Designing a minibinder against an archaeal ArsR family regulator

How does a small helical protein grip a surface where greasy side chains lie among hydroxyl groups and flexible positive charges? Burying nonpolar surface is favorable, but polar groups that lose their water need new partners. This is the problem posed by our site, on an ArsR family transcriptional regulator from Archaea.

Target sequence: MGLRLTLQNDEEVLLDLPLSEVAWNPATKQLITRELDDSEADLDALCDICDFFSNKRRVQILSHMVKNCNNSASFTDLLKVAVNPKYISDLVNRSSRRELIVKEGRGYSLSPLGLGSFLLLSLGTRRLIRETDSINDDDKSFEGQ

Starting binder: SPQLFEFFQFYLESLLELFDEAVAANPGMGPGGRRRLADAAIRAARYNAGVFIADDDDPDYEDDYREAFDDFERRLRAR

Modelled complex:
């Protein structure tokens, strides 16, 4: 797998690692071990964010906000995608635990955490699936000959 | 719940906006077409008034939901 996970603050590389263990040097392995600290607070935050995104409807609404609403949407903008106004109420209420969506007047905006977690989970997962399928397809095609 | 009632009020206002957008996007819509669109919006709003009333733990808000729906229906039909 050729994918890399990179996080930067301007020119400062905060995290840069290949998504396979074969390429990890000892410093990279040490970093990953520190970053996977299983503190209660870190596990709670991860679980809360994952629980929020474990609903196809909520993911679809956020995708609409990012693609069509510049990360900020009125209730009317959201209603155009949601079948039911209760889905919007559910979205906002469930997002409040981690402030993933912030109410601004009669509208709603993705917070930095809301946008960042959505993009990491949605785009990262889609790219991993594509790369894994591509590798598997190449191997299976050769074997089938 | 004042938060839940506010969501319902936003919903009703959004339905009025969507009605106005649909009429503007179809200038050939006759009075029959406008009536059918209004009736559909009113049916949706009436159904959801019932849903919001059932979901609201505070029974003191039931009259507020019904009054908001009645006002919405009058405003929509006047358009």
């Amino acid at each position: 797998m050729g994918l890399r996970l990179t996080l930067q603050n301007d020119e400062e590389v905060l995290l840069d690692l290949p998504l396979s263990e074969v390429a990890w040097n000892p410093a990279t392995k040490q970093l990953i071990t520190r970053e996977l600290d299983d503190s209660e607070a870190d596990l709670d935050a991860l679980c809360d964010i994952c629980d929020f995104f474990s609903n196809k409807r909520r993911v679809q609404i956020l995708s609409h906000m990012v693609k069509n609403c510049n990360n900020s949407a009125s209730f009317t903008d959201l209603l155009k995608v949601a079948v039911n106004p209760k889905y919007i109420s559910d979205l906002v209420n469930r997002s409040s635990r981690r402030e993933l969506i912030v109410k601004e007047g009669r509208g709603y905006s993705l917070s930095p955490l809301g946008l960042g977690s959505f993009l990491l989970l949605s785009l990262g997962t889609r790219r991993l699936i594509r790369e894994t399928d591509s590798i598997n397809d190449d191997d299976k095609s050769f074997e089938g000959q | 719940s004042p938060q839940l009632f506010e969501f319902f009020q936003f919903y009703l206002e959004s339905l009025l906006e969507l009605f106005d957008e649909a009429v503007a996007a179809n200038p050939g819509m006759g009075p029959g077409g406008r009536r059918r669109l209004a009736d559909a919006a009113i049916r949706a709003a009436r159904y959801n008034a019932g849903v919001f009333i059932a979901d609201d733990d505070d029974p003191d808000y039931e009259d507020d939901y019904r009054e908001a729906f009645d006002d919405f229906e009058r405003r929509l039909r006047a358009r």

All structures and binding outcomes here are computed, and none is backed by experiment. Each design makes one change to the parent, the best binder so far, which stays in place unless a change improves on it.

Glu6, in the binder's first helix, forms a salt bridge with target Lys103. In the model, does Glu6 to Gln tighten or loosen the complex?

Result: It loosens the modelled complex. Gln6 still hydrogen bonds to Lys103, but a neutral amide probably cannot replace the attraction between opposite charges.

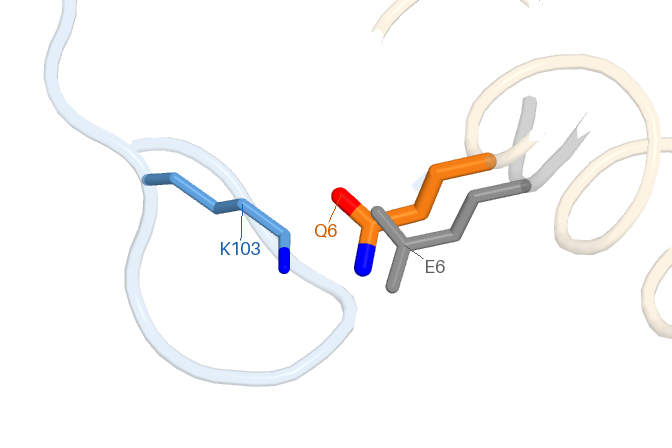
Glu6 to Gln beside target Lys103, with the old side chain gray, the new one orange and the target blue. Dashes in these pictures mark polar contacts in a single prediction; the text counts only contacts that most of the models share.

Further along that helix, Leu18 rests against target Thr76, Leu79 and Lys80. Is predicted binding tighter or looser after Leu18 to Ala?

Result: Much looser. The binder can no longer be placed reliably, perhaps because a lone methyl group leaves this patch uncovered.

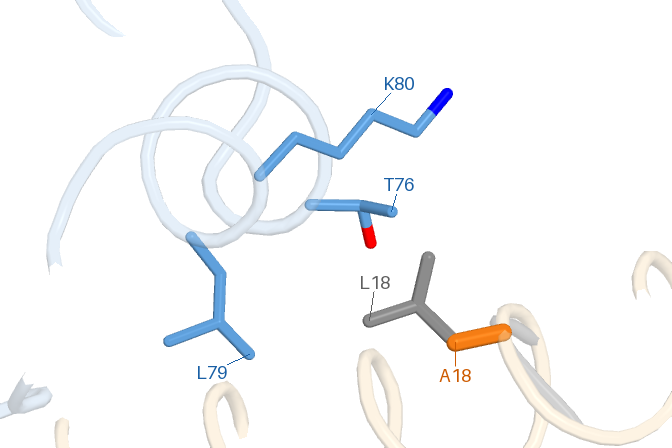
Leu18 to Ala, laid onto the parent's pose, with target Thr76, Leu79 and Lys80.

Tyr11, midway along the binder's first helix, meets target Phe75, Leu79 and Pro85. Is the Tyr11 to Gln design predicted to bind more tightly than the parent?

Result: No, far less tightly, and no dependable binding arrangement emerges. These nonpolar neighbors probably need a broad ring rather than a polar amide.

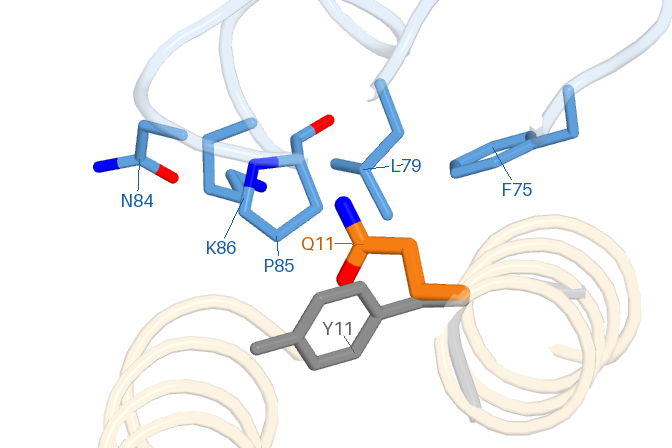
Tyr11 to Gln, laid onto the parent's pose, near target Phe75, Leu79 and Pro85.

Binder Ser14 nestles against target Thr76, hydrogen bonding to its side chain and backbone. Is Ser14 to Leu worse for predicted binding?

Result: Yes, far worse, and the binder's position becomes uncertain. Leucine has no hydroxyl for those bonds and is probably too bulky for so close an approach.

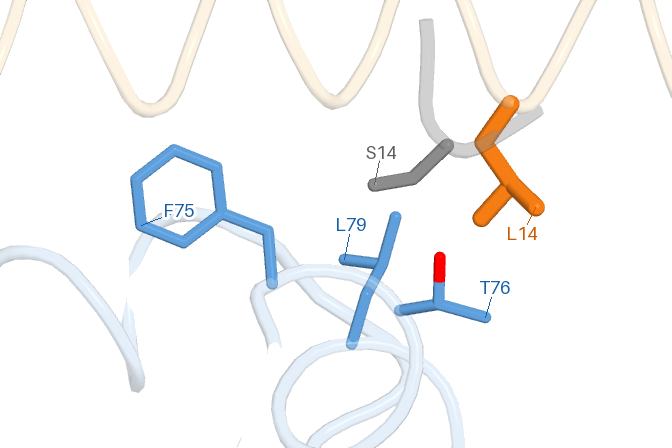
Ser14 to Leu with target Phe75, Thr76 and Leu79.

Phe7, early in the binder's first helix, contacts target Phe75, Ser89 and Val92. Does Phe7 to Trp tighten or loosen the modelled complex?

Result: It loosens it greatly, leaving no trustworthy structure. Tryptophan is also hydrophobic, so the likely trouble is fitting its larger double ring.

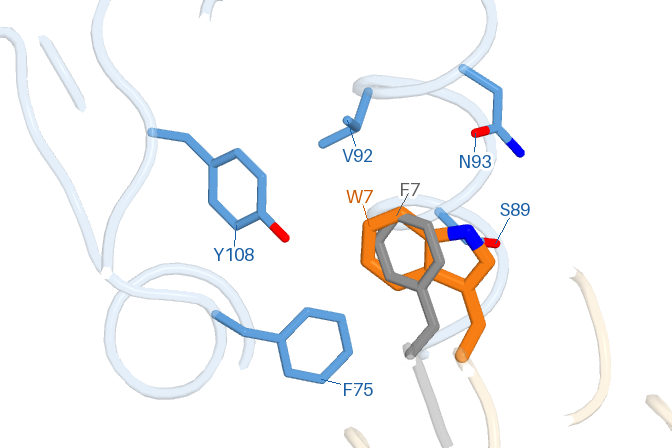
Phe7 to Trp near target Phe75, Ser89 and Val92.

One turn along, binder Phe10 lies against target Phe75, Lys103 and Arg106. Tighter or looser predicted binding after Phe10 to Tyr?

Result: Neither, really. Tyr10 keeps the Phe75 and Lys103 contacts and hydrogen bonds to the lysine, but loses touch with Arg106. The gain and loss may cancel.

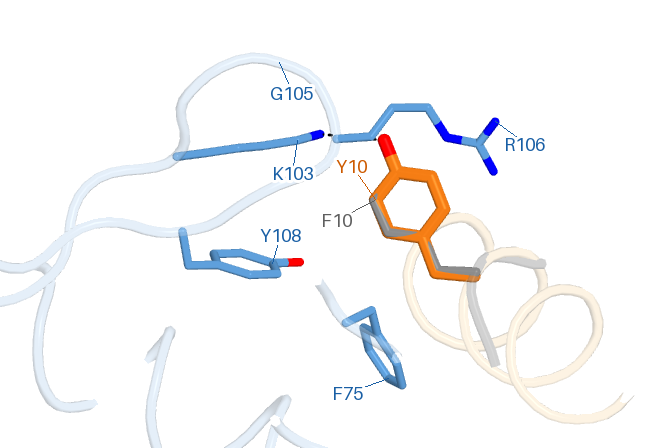
Phe10 to Tyr near target Phe75, Lys103 and Arg106.

Leu4, near the binder's amino terminus, only grazes target Lys86 and Ser89. Is the Leu4 to Glu design expected to bind more tightly than the parent?

Result: Yes, more tightly. Glu4 makes a salt bridge with Lys86 and a hydrogen bond to target Asn93, which binder Phe7 now also touches. A carboxylate seems to suit this polar edge better than an underused greasy group. This design becomes the parent.

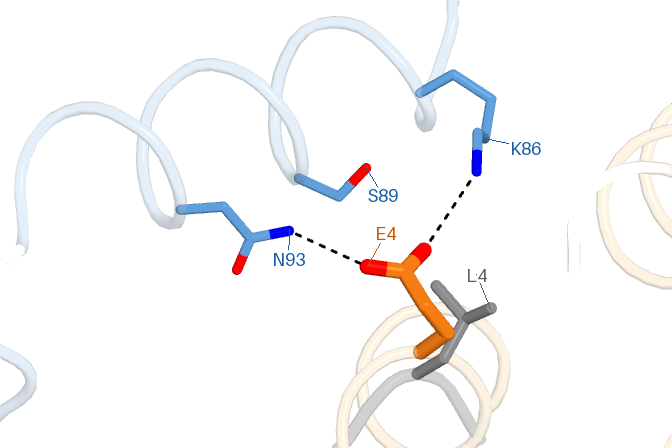
Leu4 to Glu with target Lys86, Ser89 and Asn93.

With Glu4 in place, binder Phe10 still meets target Phe75, Lys103 and Arg106. Is Phe10 to Tyr worse for predicted binding in this setting?

Result: No, it is about equivalent. Tyr10 keeps those partners, while binder Phe7 loses its contact with target Asn93. The ring appears to do the work, and Phe10 stays.

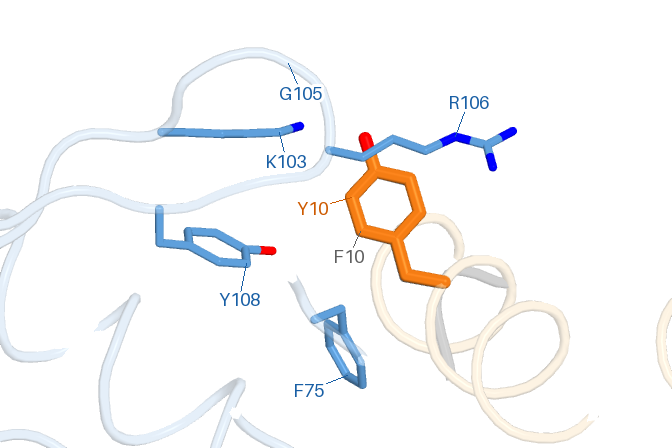
Phe10 to Tyr near target Phe75, Lys103, Arg106 and Tyr108.

Binder Glu6 remains paired with target Lys103. In the model, does Glu6 to Ser tighten or loosen the complex?

Result: It loosens the modelled complex greatly. Ser6 holds no lasting contact with the target, and binder Phe7 slips from target Asn93. Serine lacks the charge and, unlike glutamine, seems too short to reach the lysine.

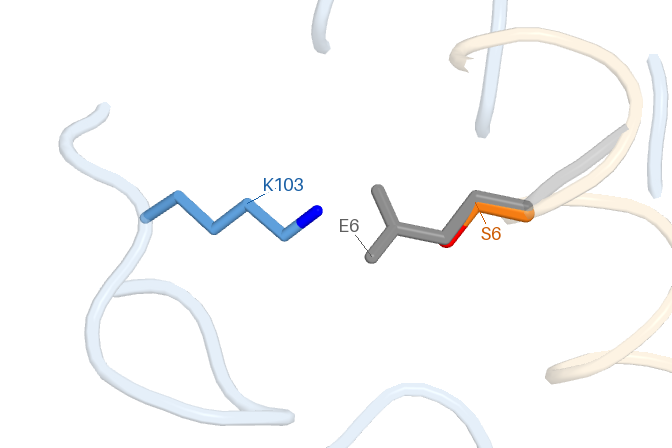
Glu6 to Ser with target Lys103.

Toward the far end of the binder's first helix, Glu21 forms a salt bridge with target Lys80. Is computed binding tighter or looser after Glu21 to Asn?

Result: Looser. The shorter, neutral Asn21 finds no steady partner. Binder Glu17 gains packing against target Thr76, but this apparently cannot make up for the lost charge pair.

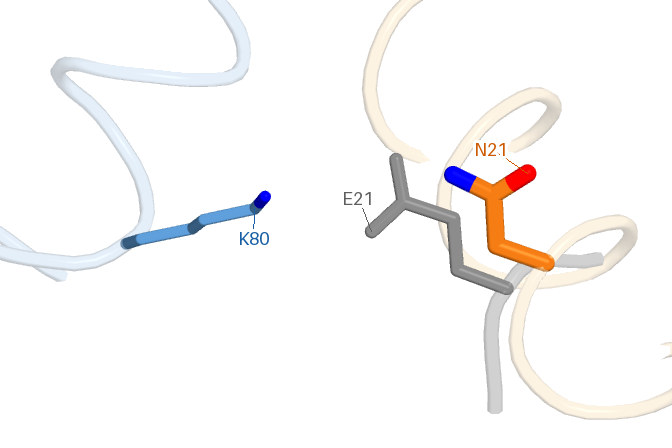
Glu21 to Asn with target Lys80.

Binder Tyr11 covers target Phe75, Leu79 and Pro85. Does Tyr11 to Arg give tighter predicted binding than the parent has?

Result: No, far looser, with no reliable placement of the binder. Arginine probably fits the nonpolar patch poorly, and it brings positive charge to an already positive site.

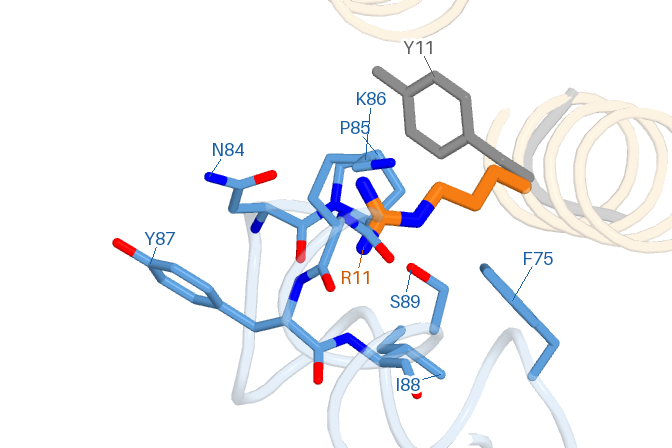
Tyr11 to Arg, laid onto the parent's pose, near target Phe75, Pro85 and Lys86.

In the binder's second helix, Val51 leans on target Lys86. Is Val51 to Glu worse for predicted binding?

Result: No, it is about the same. Glu51 only brushes the lysine and forms no salt bridge, perhaps because binder Glu4 and Asp55 already serve that charge. Val51 stays.

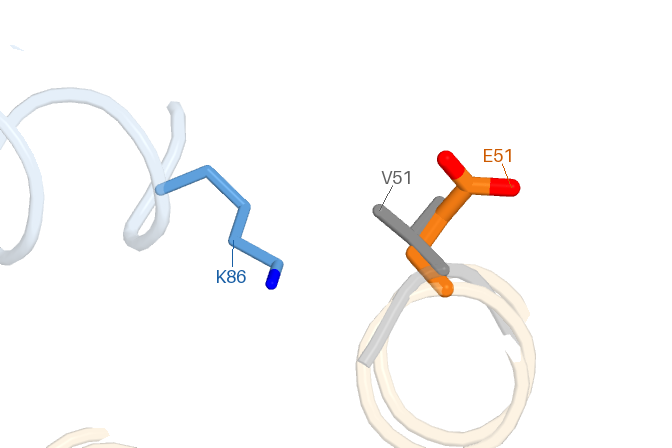
Val51 to Glu with target Lys86.

In the present parent, Phe7 touches target Ser89, Val92 and Asn93. Does Phe7 to Ile tighten or loosen the modelled complex?

Result: It tightens it greatly. Ile7 sits against target Phe75, Ser89 and Val92, and binder Glu4 gains a hydrogen bond to Ser89. Taken with the tryptophan result, this suggests that a compact, branched side chain fits here better than a ring. This design, carrying Glu4 and Ile7, becomes the parent.

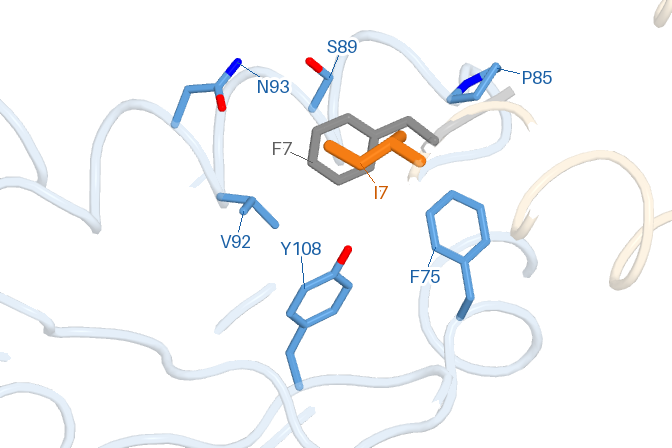
Phe7 to Ile near target Phe75, Ser89, Val92 and Asn93.

Binder Leu18 now lies against target Thr76 and Lys80. Tighter or looser predicted binding after Leu18 to Gln?

Result: Looser. Gln18 makes only glancing contact with target Thr76, Leu79 and Lys80. Leucine probably matches the threonine methyl and the lysine's carbon chain better than an amide does.

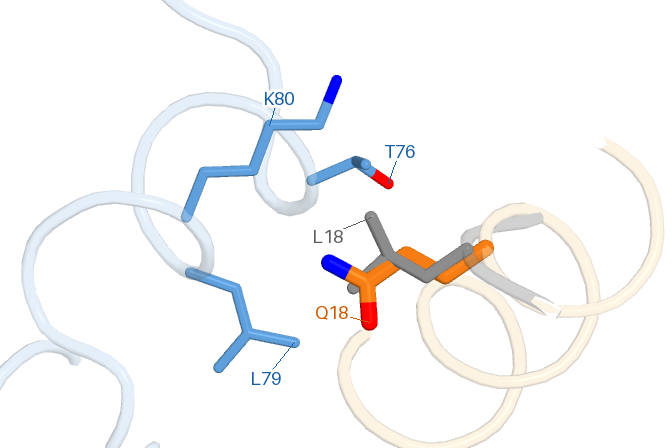
Leu18 to Gln with target Thr76, Leu79 and Lys80.

Binder Tyr11 still contacts target Phe75, Leu79 and Pro85. Is the Tyr11 to Phe design predicted to bind more tightly than the parent?

Result: No, about as tightly. Phe11 keeps the same contacts, suggesting that the ring, absent from glutamine and arginine, matters more than the hydroxyl. Tyr11 stays.

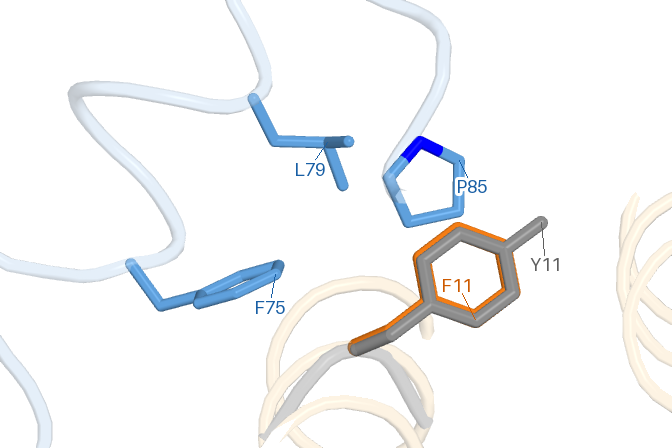
Tyr11 to Phe with target Phe75, Leu79 and Pro85.

Phe52, in the binder's second helix, rests on target Pro85 and Lys86. Is Phe52 to Tyr worse for computed binding?

Result: No, it is roughly equivalent. Tyr52 keeps those contacts and adds hydrogen bonds to target Ser89 and the Pro85 backbone. These may merely repay the cost of taking the polar groups out of water. Phe52 stays.

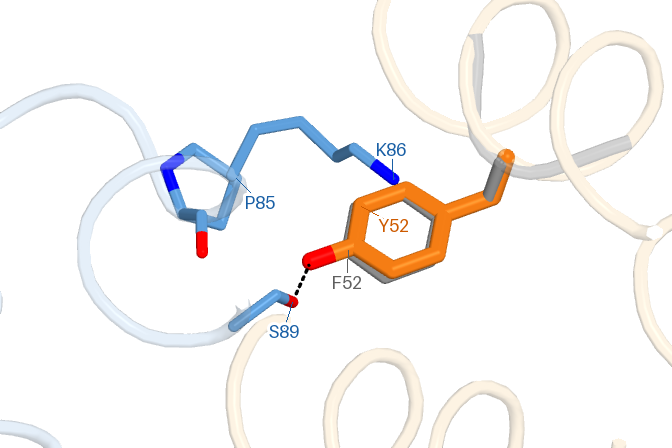
Phe52 to Tyr with target Pro85, Lys86 and Ser89.

Glu13, in the binder's first helix, lies alongside target Arg106. In the model, does Glu13 to Asp tighten or loosen the complex?

Result: Neither; predicted binding is essentially unchanged. Asp13 trades packing for a salt bridge with Arg106, apparently an even exchange. Glu13 stays.

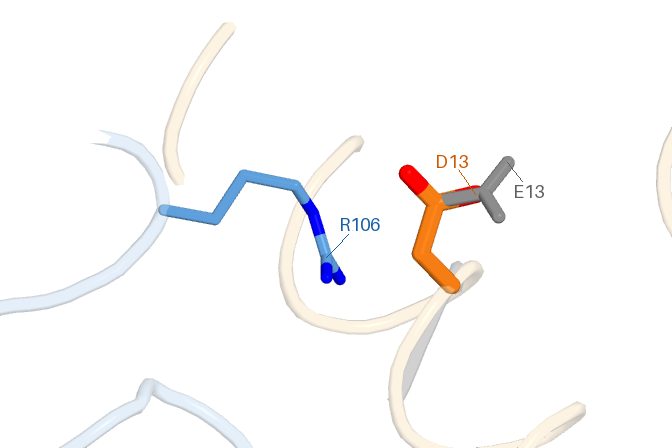
Glu13 to Asp with target Arg106.

Consider binder Leu18 again, in contact with target Thr76 and Lys80. Is predicted binding tighter or looser after Leu18 to Glu?

Result: Looser. Glu18 only skims target Thr76, Leu79 and Lys80, and makes no salt bridge. As with glutamine, lost nonpolar contact is the likely cause.

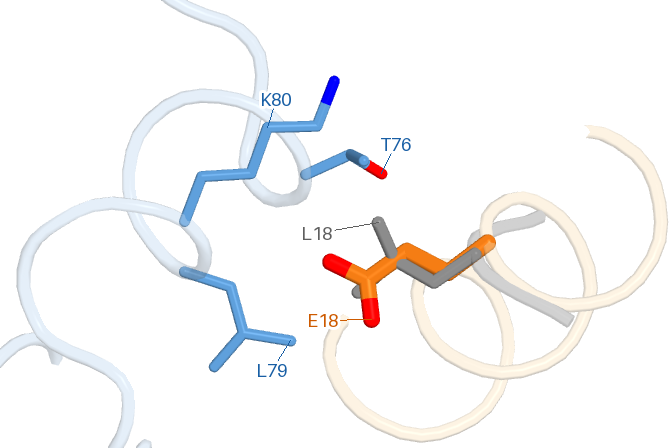
Leu18 to Glu with target Thr76, Leu79 and Lys80.

Binder Glu6 both lies against target Lys103 and pairs with its charge. Is the Glu6 to Trp design expected to bind more tightly than the parent?

Result: No, less tightly. Trp6 still rests on the lysine but cannot form the salt bridge. As with glutamine, keeping some contact seems to soften the loss seen with serine.

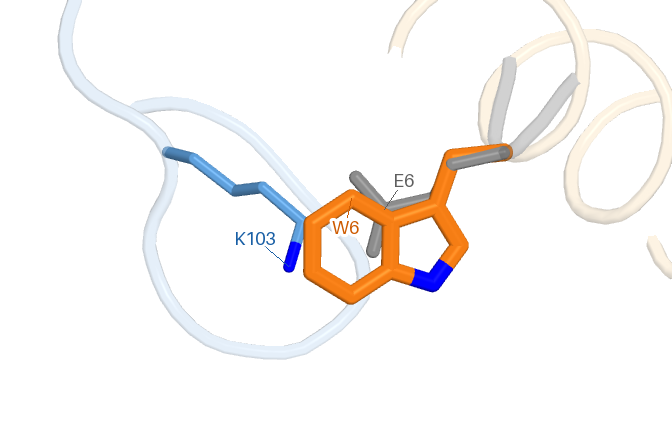
Glu6 to Trp with target Lys103.

The best design overall combines Leu4 to Glu with Phe7 to Ile. Its interface is modelled with confidence, and its predicted binding is far better than that of the starting binder.

Final binder: SPQEFEIFQFYLESLLELFDEAVAANPGMGPGGRRRLADAAIRAARYNAGVFIADDDDPDYEDDYREAFDDFERRLRAR

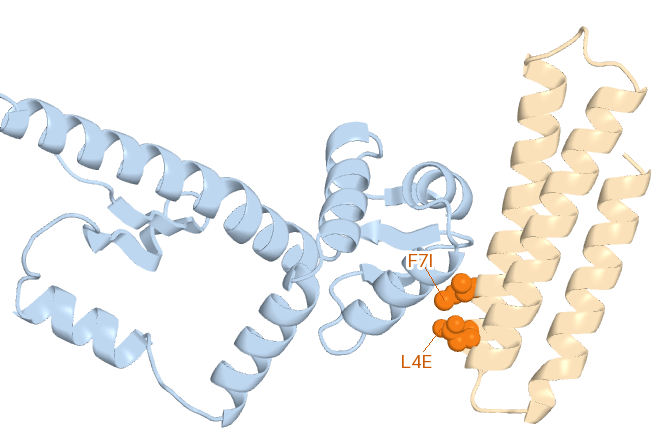
The final complex, with the target pale blue, the binder pale orange and the changed side chains, Glu4 and Ile7, as orange spheres.

What does this target want? The predictions favor a hydrophobic stripe along the binder's first helix: compact Ile7 against target Phe75 and Val92, aromatic rings at positions 10 and 11 around Phe75, and Leu18 against target Thr76 and Lys80. Within that stripe, small Ser14 hydrogen bonds to Thr76. From the second helix, Asn48, Val51 and Phe52 cover the target's Pro85 and Lys86.

Around this core, the predictions favor acids that reach the target's lysines: binder Glu4 and Asp55 for Lys86, Glu6 for Lys103 and Glu21 for Lys80. They argue against extra bulk at binder positions 7 and 14, polar replacements for the ring at 11, small or polar residues at 18, and removing the charge at 6 or 21. Extra polar bonds at 10, 13 and 52 bring no clear predicted gain.